# Side-chain swaps in a minibinder against a CENP-V/GFA domain-containing protein

The target is a CENP-V/GFA domain-containing protein from Dikarya.

Target sequence: MPQTIPGGCYCRKIRYEITLDNPDEQARTSICHCGNCKKFTGGENGITSKIPKSSFKVTEGNDFITVHEADNGTGTILHREFCKECGGPILEYGANAGDFVYIFYGSLDHPTTLPPKGEFFTSKRDSWMPEVPGLFQKKKIKE

Starting binder sequence: GELSEEEKEEKRERYNKMVISDLIDALLKEGDREDIVEYIKESFDEEAIKVAIDYLKELLKELKKNLKKNKKQYNFVKDLLKDVKKLQ

All structures and binding effects described here are computed, not measured.

## Trial 1: E9G

E9G, in binder helix 1, leaves predicted affinity about level with the starting design, which remains the running best. The glutamate has no stable contact with the target, so there is little to lose directly. The glycine variant cannot be placed reliably on the target, however, so the tie is weak evidence that the swap is harmless.

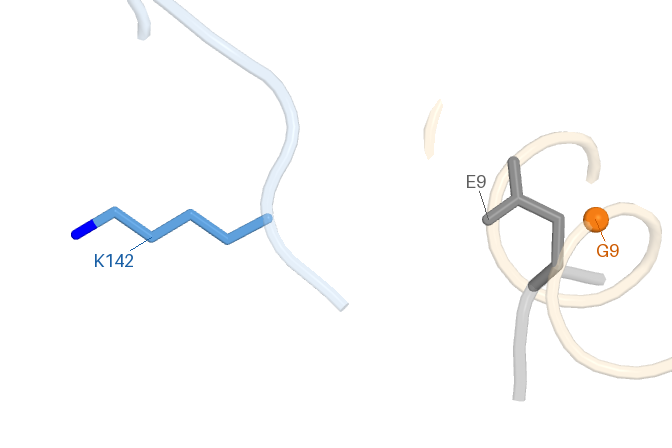
The E9G swap with target K142, showing the old side chain in gray, the new one in orange and the target in blue. These views use one predicted model apiece and draw its polar contacts as dashes; the text follows the consensus of the predictions, so the two can differ.

## Trial 2: E30S

E30S, in the loop after binder helix 1, is computed to be neutral and is not kept. The glutamate rests against target F121 and forms a salt bridge with target K124. Serine loses that charge pair but keeps the F121 contact, meets target C34 and hydrogen-bonds through its backbone to target N36. These gains may offset the loss.

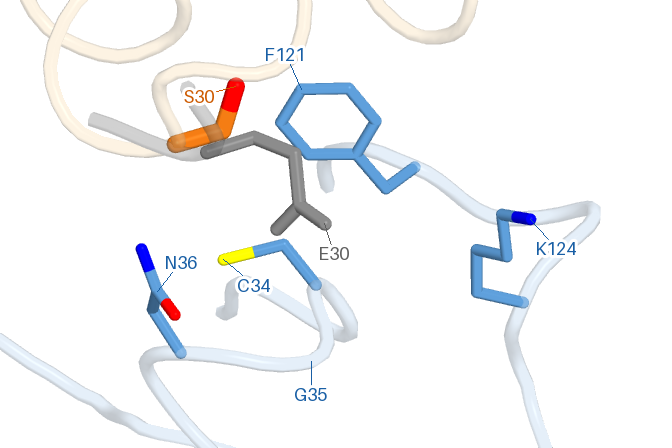
E30S with target C34, G35, N36, F121 and K124.

## Trial 3: E42R+L59I+K72T

E42R+L59I+K72T underperforms the running best in silico. Before the swaps, binder K72 in helix 4 pairs with target D71 and lies against target T74 and G75. Binder L59 in helix 3 touches target N96, while binder E42 in helix 2 has no consistent partner.

Threonine lacks the charge and reach of lysine, so a broken salt bridge is a plausible cause. The variant's placement is uncertain, though, and none of the swaps can be blamed individually.

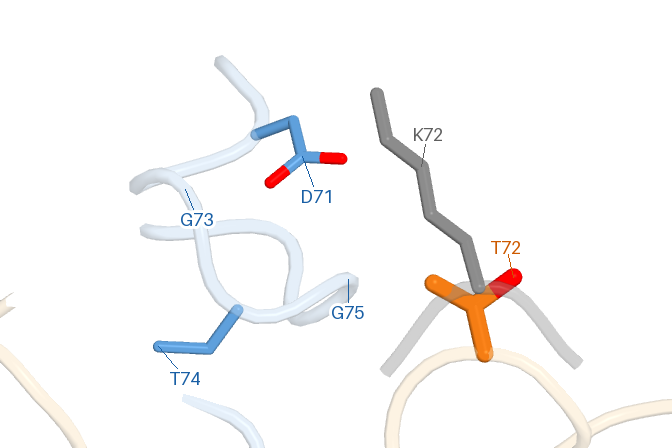
K72T with target D71, G73, T74 and G75.

## Trial 4: D35L

Predicted affinity holds roughly steady with D35L in binder helix 2, and the starting design stays in place. Aspartate forms a salt bridge with target K124, whereas the uncharged leucine only grazes target K124 and F121. Together with E30S, this suggests that either of the binder's acidic partners for target K124 can be spared while the other remains.

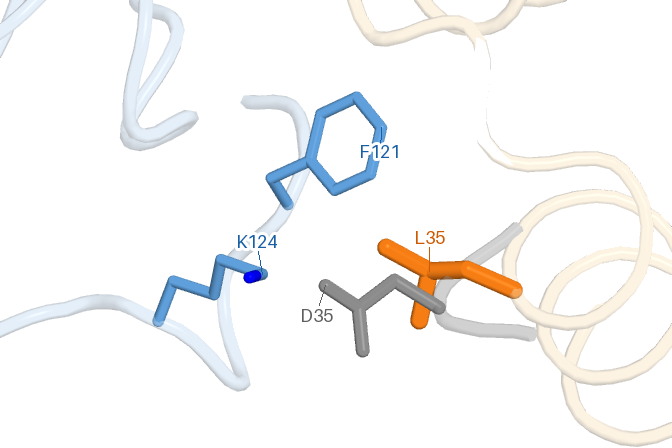
D35L with target F121 and K124.

## Trial 5: I20K

I20K, in binder helix 1, is predicted to strengthen binding greatly and becomes the running best. Isoleucine only brushes target K138, and lysine has no persistent contact, so the residue's own interactions do not explain the gain.

The binder does change position. Its D25 now nestles against target K50, Y102 and F120, while its D22 loses a salt bridge to target K50. Binder L23 and L27 leave target F120 and F121, respectively. Replacing a hydrophobic side chain with a charged one that prefers water may favor this new seating of helix 1.

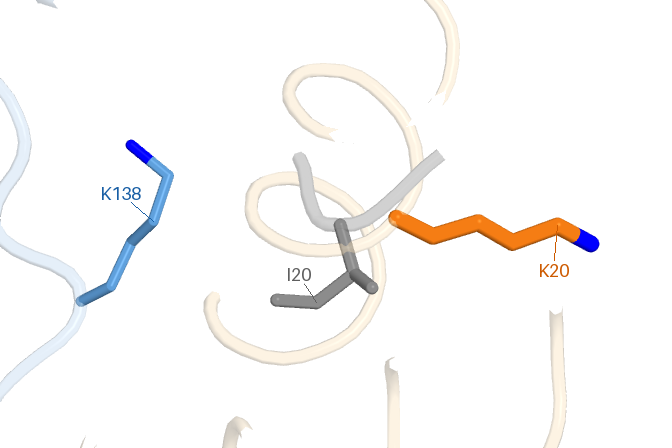
I20K with target K138.

## Trial 6: S43E

S43E, in binder helix 2, makes no appreciable difference to predicted binding and is set aside. Serine already hydrogen-bonds to target T122. The longer glutamate does so too, while also leaning on that residue and bonding to the backbone of target F121 and T122. The cost of immobilizing a flexible, charged side chain may cancel the value of the added contacts.

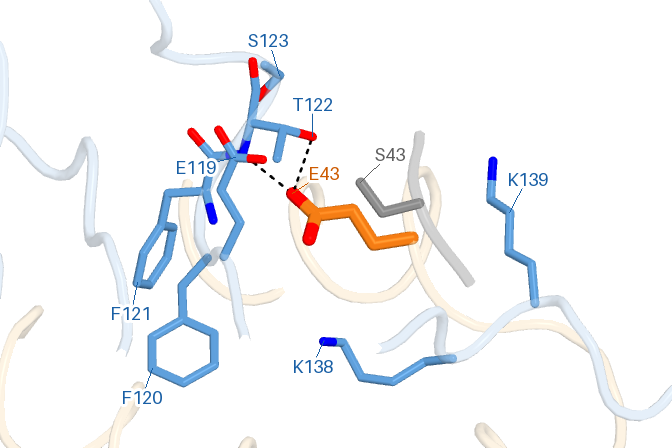
S43E with target E119 through S123, K138 and K139.

## Trial 7: D25A

Predicted affinity falls with D25A in binder helix 1, so the aspartate stays. In the running best it forms a salt bridge with target K50, hydrogen-bonds to target Y102, and fits against both of them and target F120. Alanine retains only a nonpolar contact with the tyrosine. Because this swap is made alone, it is good evidence that the site rewards a carboxylate able to serve the lysine and the tyrosine together.

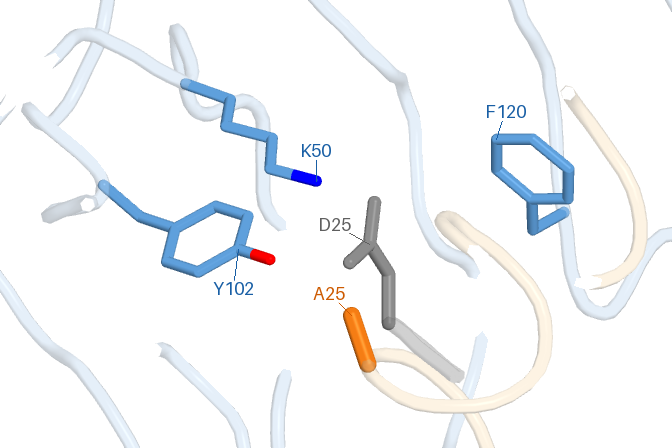
D25A with target K50, Y102 and F120.

## Trial 8: E42Y

E42Y, in binder helix 2, is computed to be unfavorable and is discarded. The glutamate's backbone hydrogen-bonds to target K139, but tyrosine finds no lasting partner, and the binder moves.

Binder D22, L23 and L27 recover the contacts they gave up with I20K, while binder D25 no longer sits snugly against target K50 and F120. This partial return to the starting arrangement supports the inference that the seating of helix 1 matters, and that a swap in the neighboring helix can disturb it.

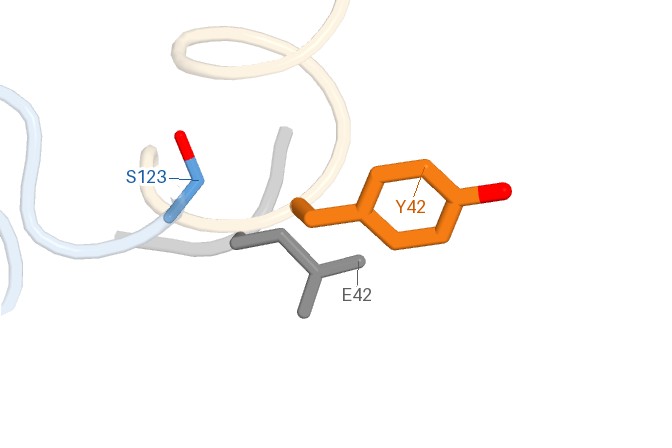
E42Y with target S123.

## Trial 9: M18E

M18E, in binder helix 1, outperforms the running best in silico and is carried forward with I20K. Methionine and glutamate both lie against target F136, so the contacts offer no clear explanation. One possibility is longer-range attraction between the new negative charge and a target surface that includes R28, K138 and K139.

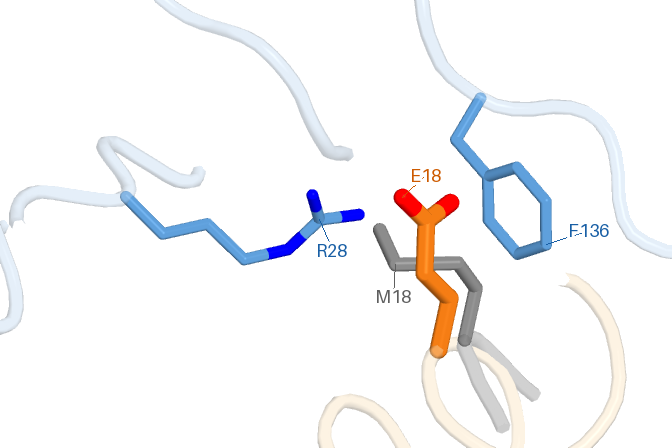
M18E with target R28 and F136.

## Trial 10: L28N

L28N, near the end of binder helix 1, is predicted to weaken binding and is not adopted. Leucine fits against target L78, G94 and Y102. Asparagine preserves the backbone hydrogen bond to target N72 and the contact with G94, but loses the other two partners. Farther along the helix, binder Y15 and E18 part from target F136. A smaller polar side chain probably covers the largely nonpolar patch too poorly.

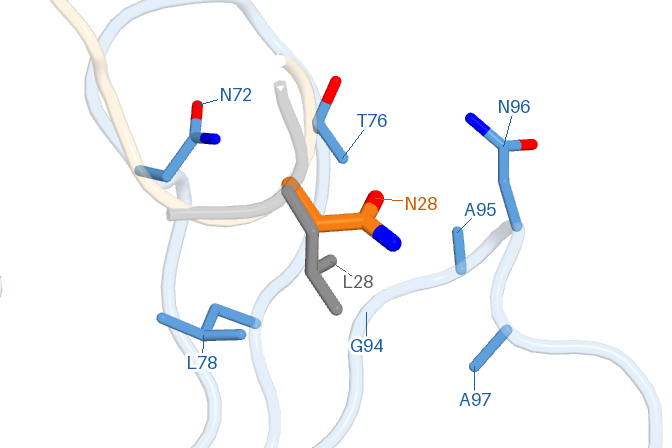
L28N with target N72, T76, L78 and G94 through A97.

## Trial 11: D45W

With D45W, in the loop between binder helices 2 and 3, predicted affinity falls, and the running best stands. Aspartate contacts target K139. Tryptophan also reaches target K140 and makes a main-chain hydrogen bond with the backbone of target K138.

Meanwhile, binder E38 separates from target S123, and binder E42 loses its backbone bond to target K139. Accommodating the large ring may therefore come at the expense of helix 2.

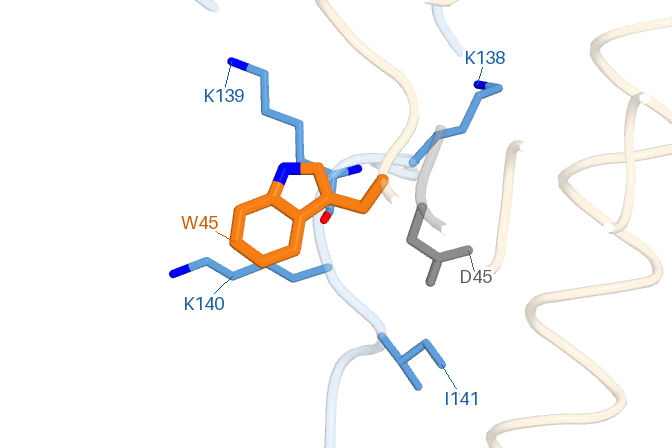
D45W with target K138, K139, K140 and I141.

## Trial 12: D22F+E38Y+F44D

D22F+E38Y+F44D underperforms by a wide margin in silico and is dropped. In helix 1, binder D22 forms salt bridges with target R28 and K138. Phenylalanine can form neither, although it touches target F120 and F136. In helix 2, binder Y38 loses the glutamate's contact with target S123. In the following loop, binder F44 lies along target K138, whereas D44 pairs with target K140.

Removing an acid from between two basic residues is a likely cost, but the trial cannot separate it from the other changes.

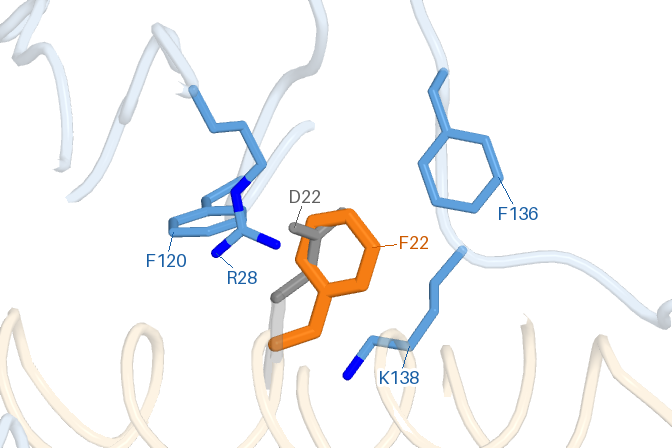
D22F with target R28, F120, F136 and K138.

## Trial 13: L28H+K29F+S43E

L28H+K29F+S43E roughly matches the running best in silico and does not replace it. Unlike asparagine, histidine at binder position 28 maintains contact with target L78 and Y102, and it adds a hydrogen bond to target E92. Binder F29 gives up the lysine's salt bridge to that glutamate and its hydrogen bond to target T48, but meets the rings of target Y102 and F120. Binder E43 trades a hydrogen bond to target T122 for contact with target F136.

The end of helix 1 seems to accept different chemistry if the side chains remain large enough, though opposing effects could be hidden in the tie.

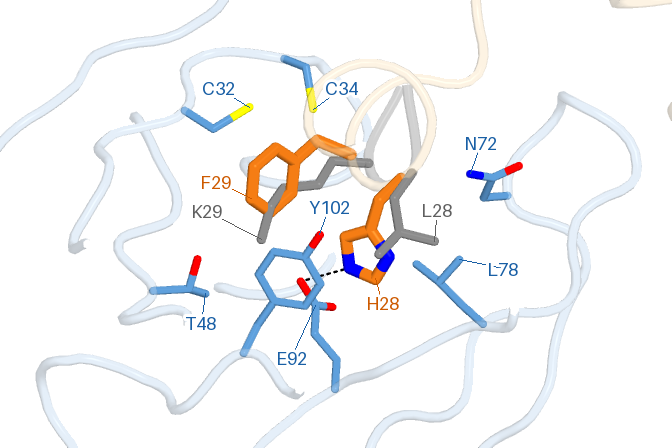
L28H+K29F with target C32, C34, T48, N72, L78, E92 and Y102.

## Trial 14: D22S+K29Q+F76R

D22S+K29Q+F76R is computed to be strongly unfavorable and is not retained. Serine at binder position 22 loses the salt bridges to target R28 and K138 and makes only glancing contact. Binder Q29 hydrogen-bonds to target R80 and E92 but lacks the lysine's charge. In helix 4, binder R76 stays against target T74 and adds a bond to the backbone of target G73.

Lost charge pairing along helix 1 is a reasonable explanation. Binder D22 is also removed in trial 12, but neither trial isolates it.

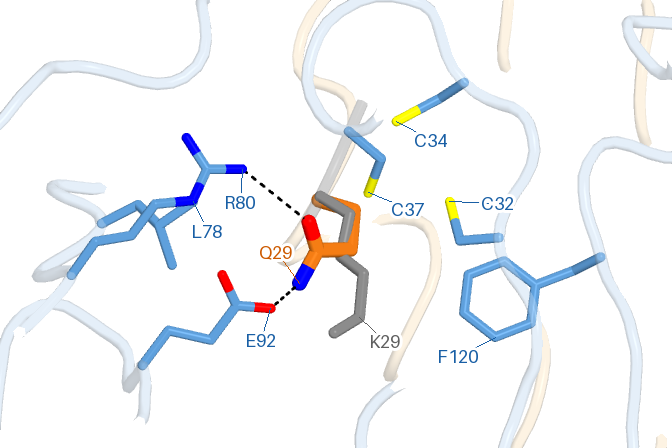
K29Q with target C32, C34, C37, L78, R80, E92 and F120.

## Trial 15: Y15D+Y39F+Q73S

Predicted affinity rises with Y15D+Y39F+Q73S, and all three swaps join M18E+I20K in the running best. In helix 1, binder Y15 lies against target F136, K138 and I141, whereas aspartate only skims target K140 and I141. In helix 2, binder F39 keeps the aromatic contacts with target F120 and F121 but, lacking a hydroxyl, releases target K138. In helix 4, binder S73 bonds to the backbone of target T74 and G75, where glutamine bonds to T74 and T76.

Elsewhere, binder S21 gains a hydrogen bond to target K50, binder D22 a salt bridge to target K139, and binder I24 a contact with target N96. Loosening the hold on target K138 may let helix 1 settle more favorably, but no single swap can be credited.

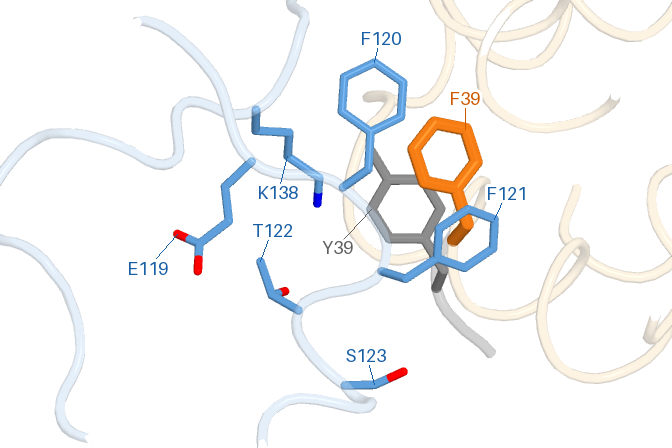
Y39F with target E119 through S123 and K138.

## Trial 16: E30W+D35Q+F76Q

E30W+D35Q+F76Q is predicted to weaken binding sharply and is rejected. In the running best, binder E30 touches target C34 and F121 and bonds to the backbone of target G35. Binder D35 pairs with target K124, and binder F76 rests on target T74.

The variant has no dependable bound structure, so its contacts are unknown. Earlier single swaps at binder positions 30 and 35 are tolerated, which suggests that the cost lies in the bulk of tryptophan, the removal of both acids together or the loss of the ring at position 76.

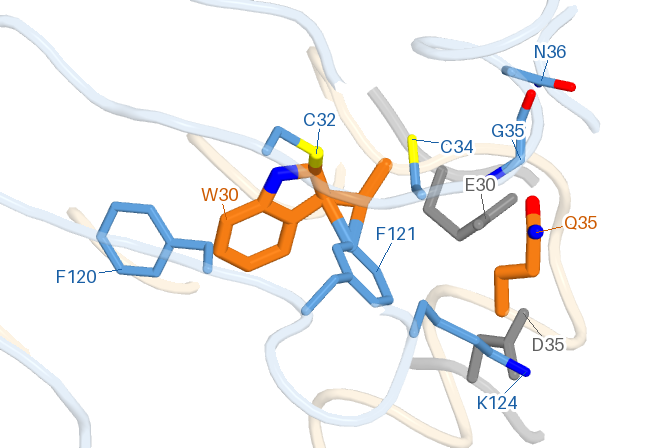
E30W+D35Q with target C32, C34, G35, N36, F120, F121 and K124.

## Trial 17: E42D

E42D, in binder helix 2, leaves predicted affinity essentially unchanged, and the glutamate is kept. Binder E42 now hydrogen-bonds to target T122 and to the backbone of target T122 and S123. The shorter aspartate scarcely reaches the target, but binder E38 gains a bond to target S123, which may compensate. Set beside E42Y, this hints that keeping an acid here matters more than its particular bonds.

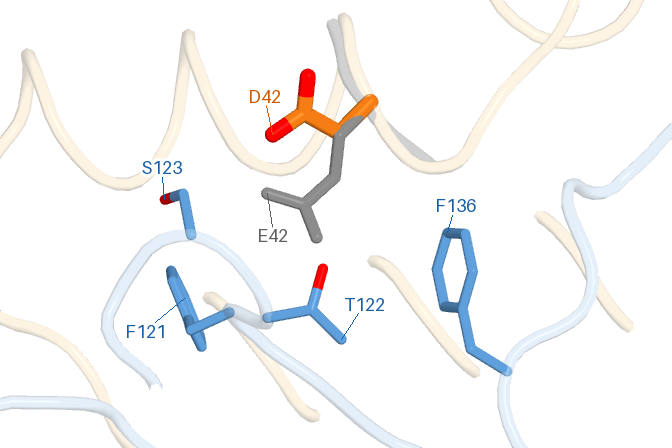
E42D with target F121, T122, S123 and F136.

## Final design: Y15D+M18E+I20K+Y39F+Q73S

The overall best is the design from trial 15. It far outperforms the starting design in silico, and its interface is predicted with confidence.

Final binder sequence: GELSEEEKEEKRERDNKEVKSDLIDALLKEGDREDIVEFIKESFDEEAIKVAIDYLKELLKELKKNLKKNKKSYNFVKDLLKDVKKLQ

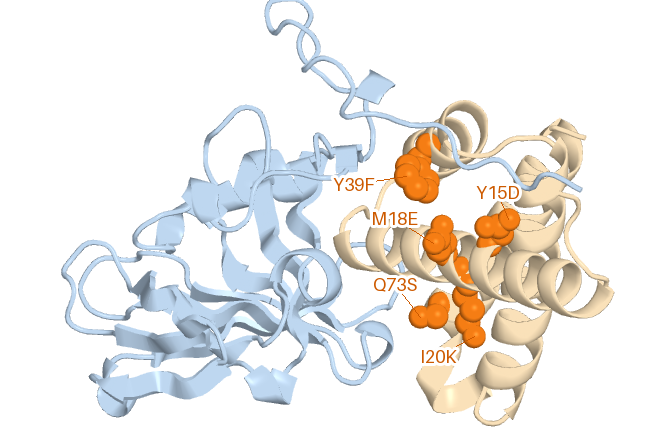
The whole final complex, with the target in pale blue, the binder in pale orange and the side chains that differ from the start as orange spheres.

## What the predictions favor against this target

The predictions favor an interface built around binder helix 1. The clearest preferences are for aspartate at binder position 25, facing target K50 and Y102, and for a side chain at position 28 large enough to cover target L78 and Y102, such as leucine. Combined swaps give weaker support for an acid at binder position 22, near the target's basic residues. At position 29, lysine pairs with target E92, although phenylalanine is tolerated in one combination. Lysine at binder position 20 and glutamate at 18 are preferred to the original hydrophobic residues, apparently for indirect reasons.

Around this core, the favored binder places F39 against target F120 and F121, pairs D35 with target K124, and runs residues 43 to 45 alongside target K139 to I141. Its K72, S73 and F76 hold the target segment from D71 to G75 through a salt bridge, backbone bonds and a ring contact.

The models argue against alanine at binder position 25, asparagine at 28, and bulky aromatics at 42 or 45. Removing binder D22, K72 or F76 also looks risky, although each is tested only alongside other swaps. Added local contacts do not reliably raise predicted affinity, so a swap is best judged by how the whole binder, and especially helix 1, sits afterward.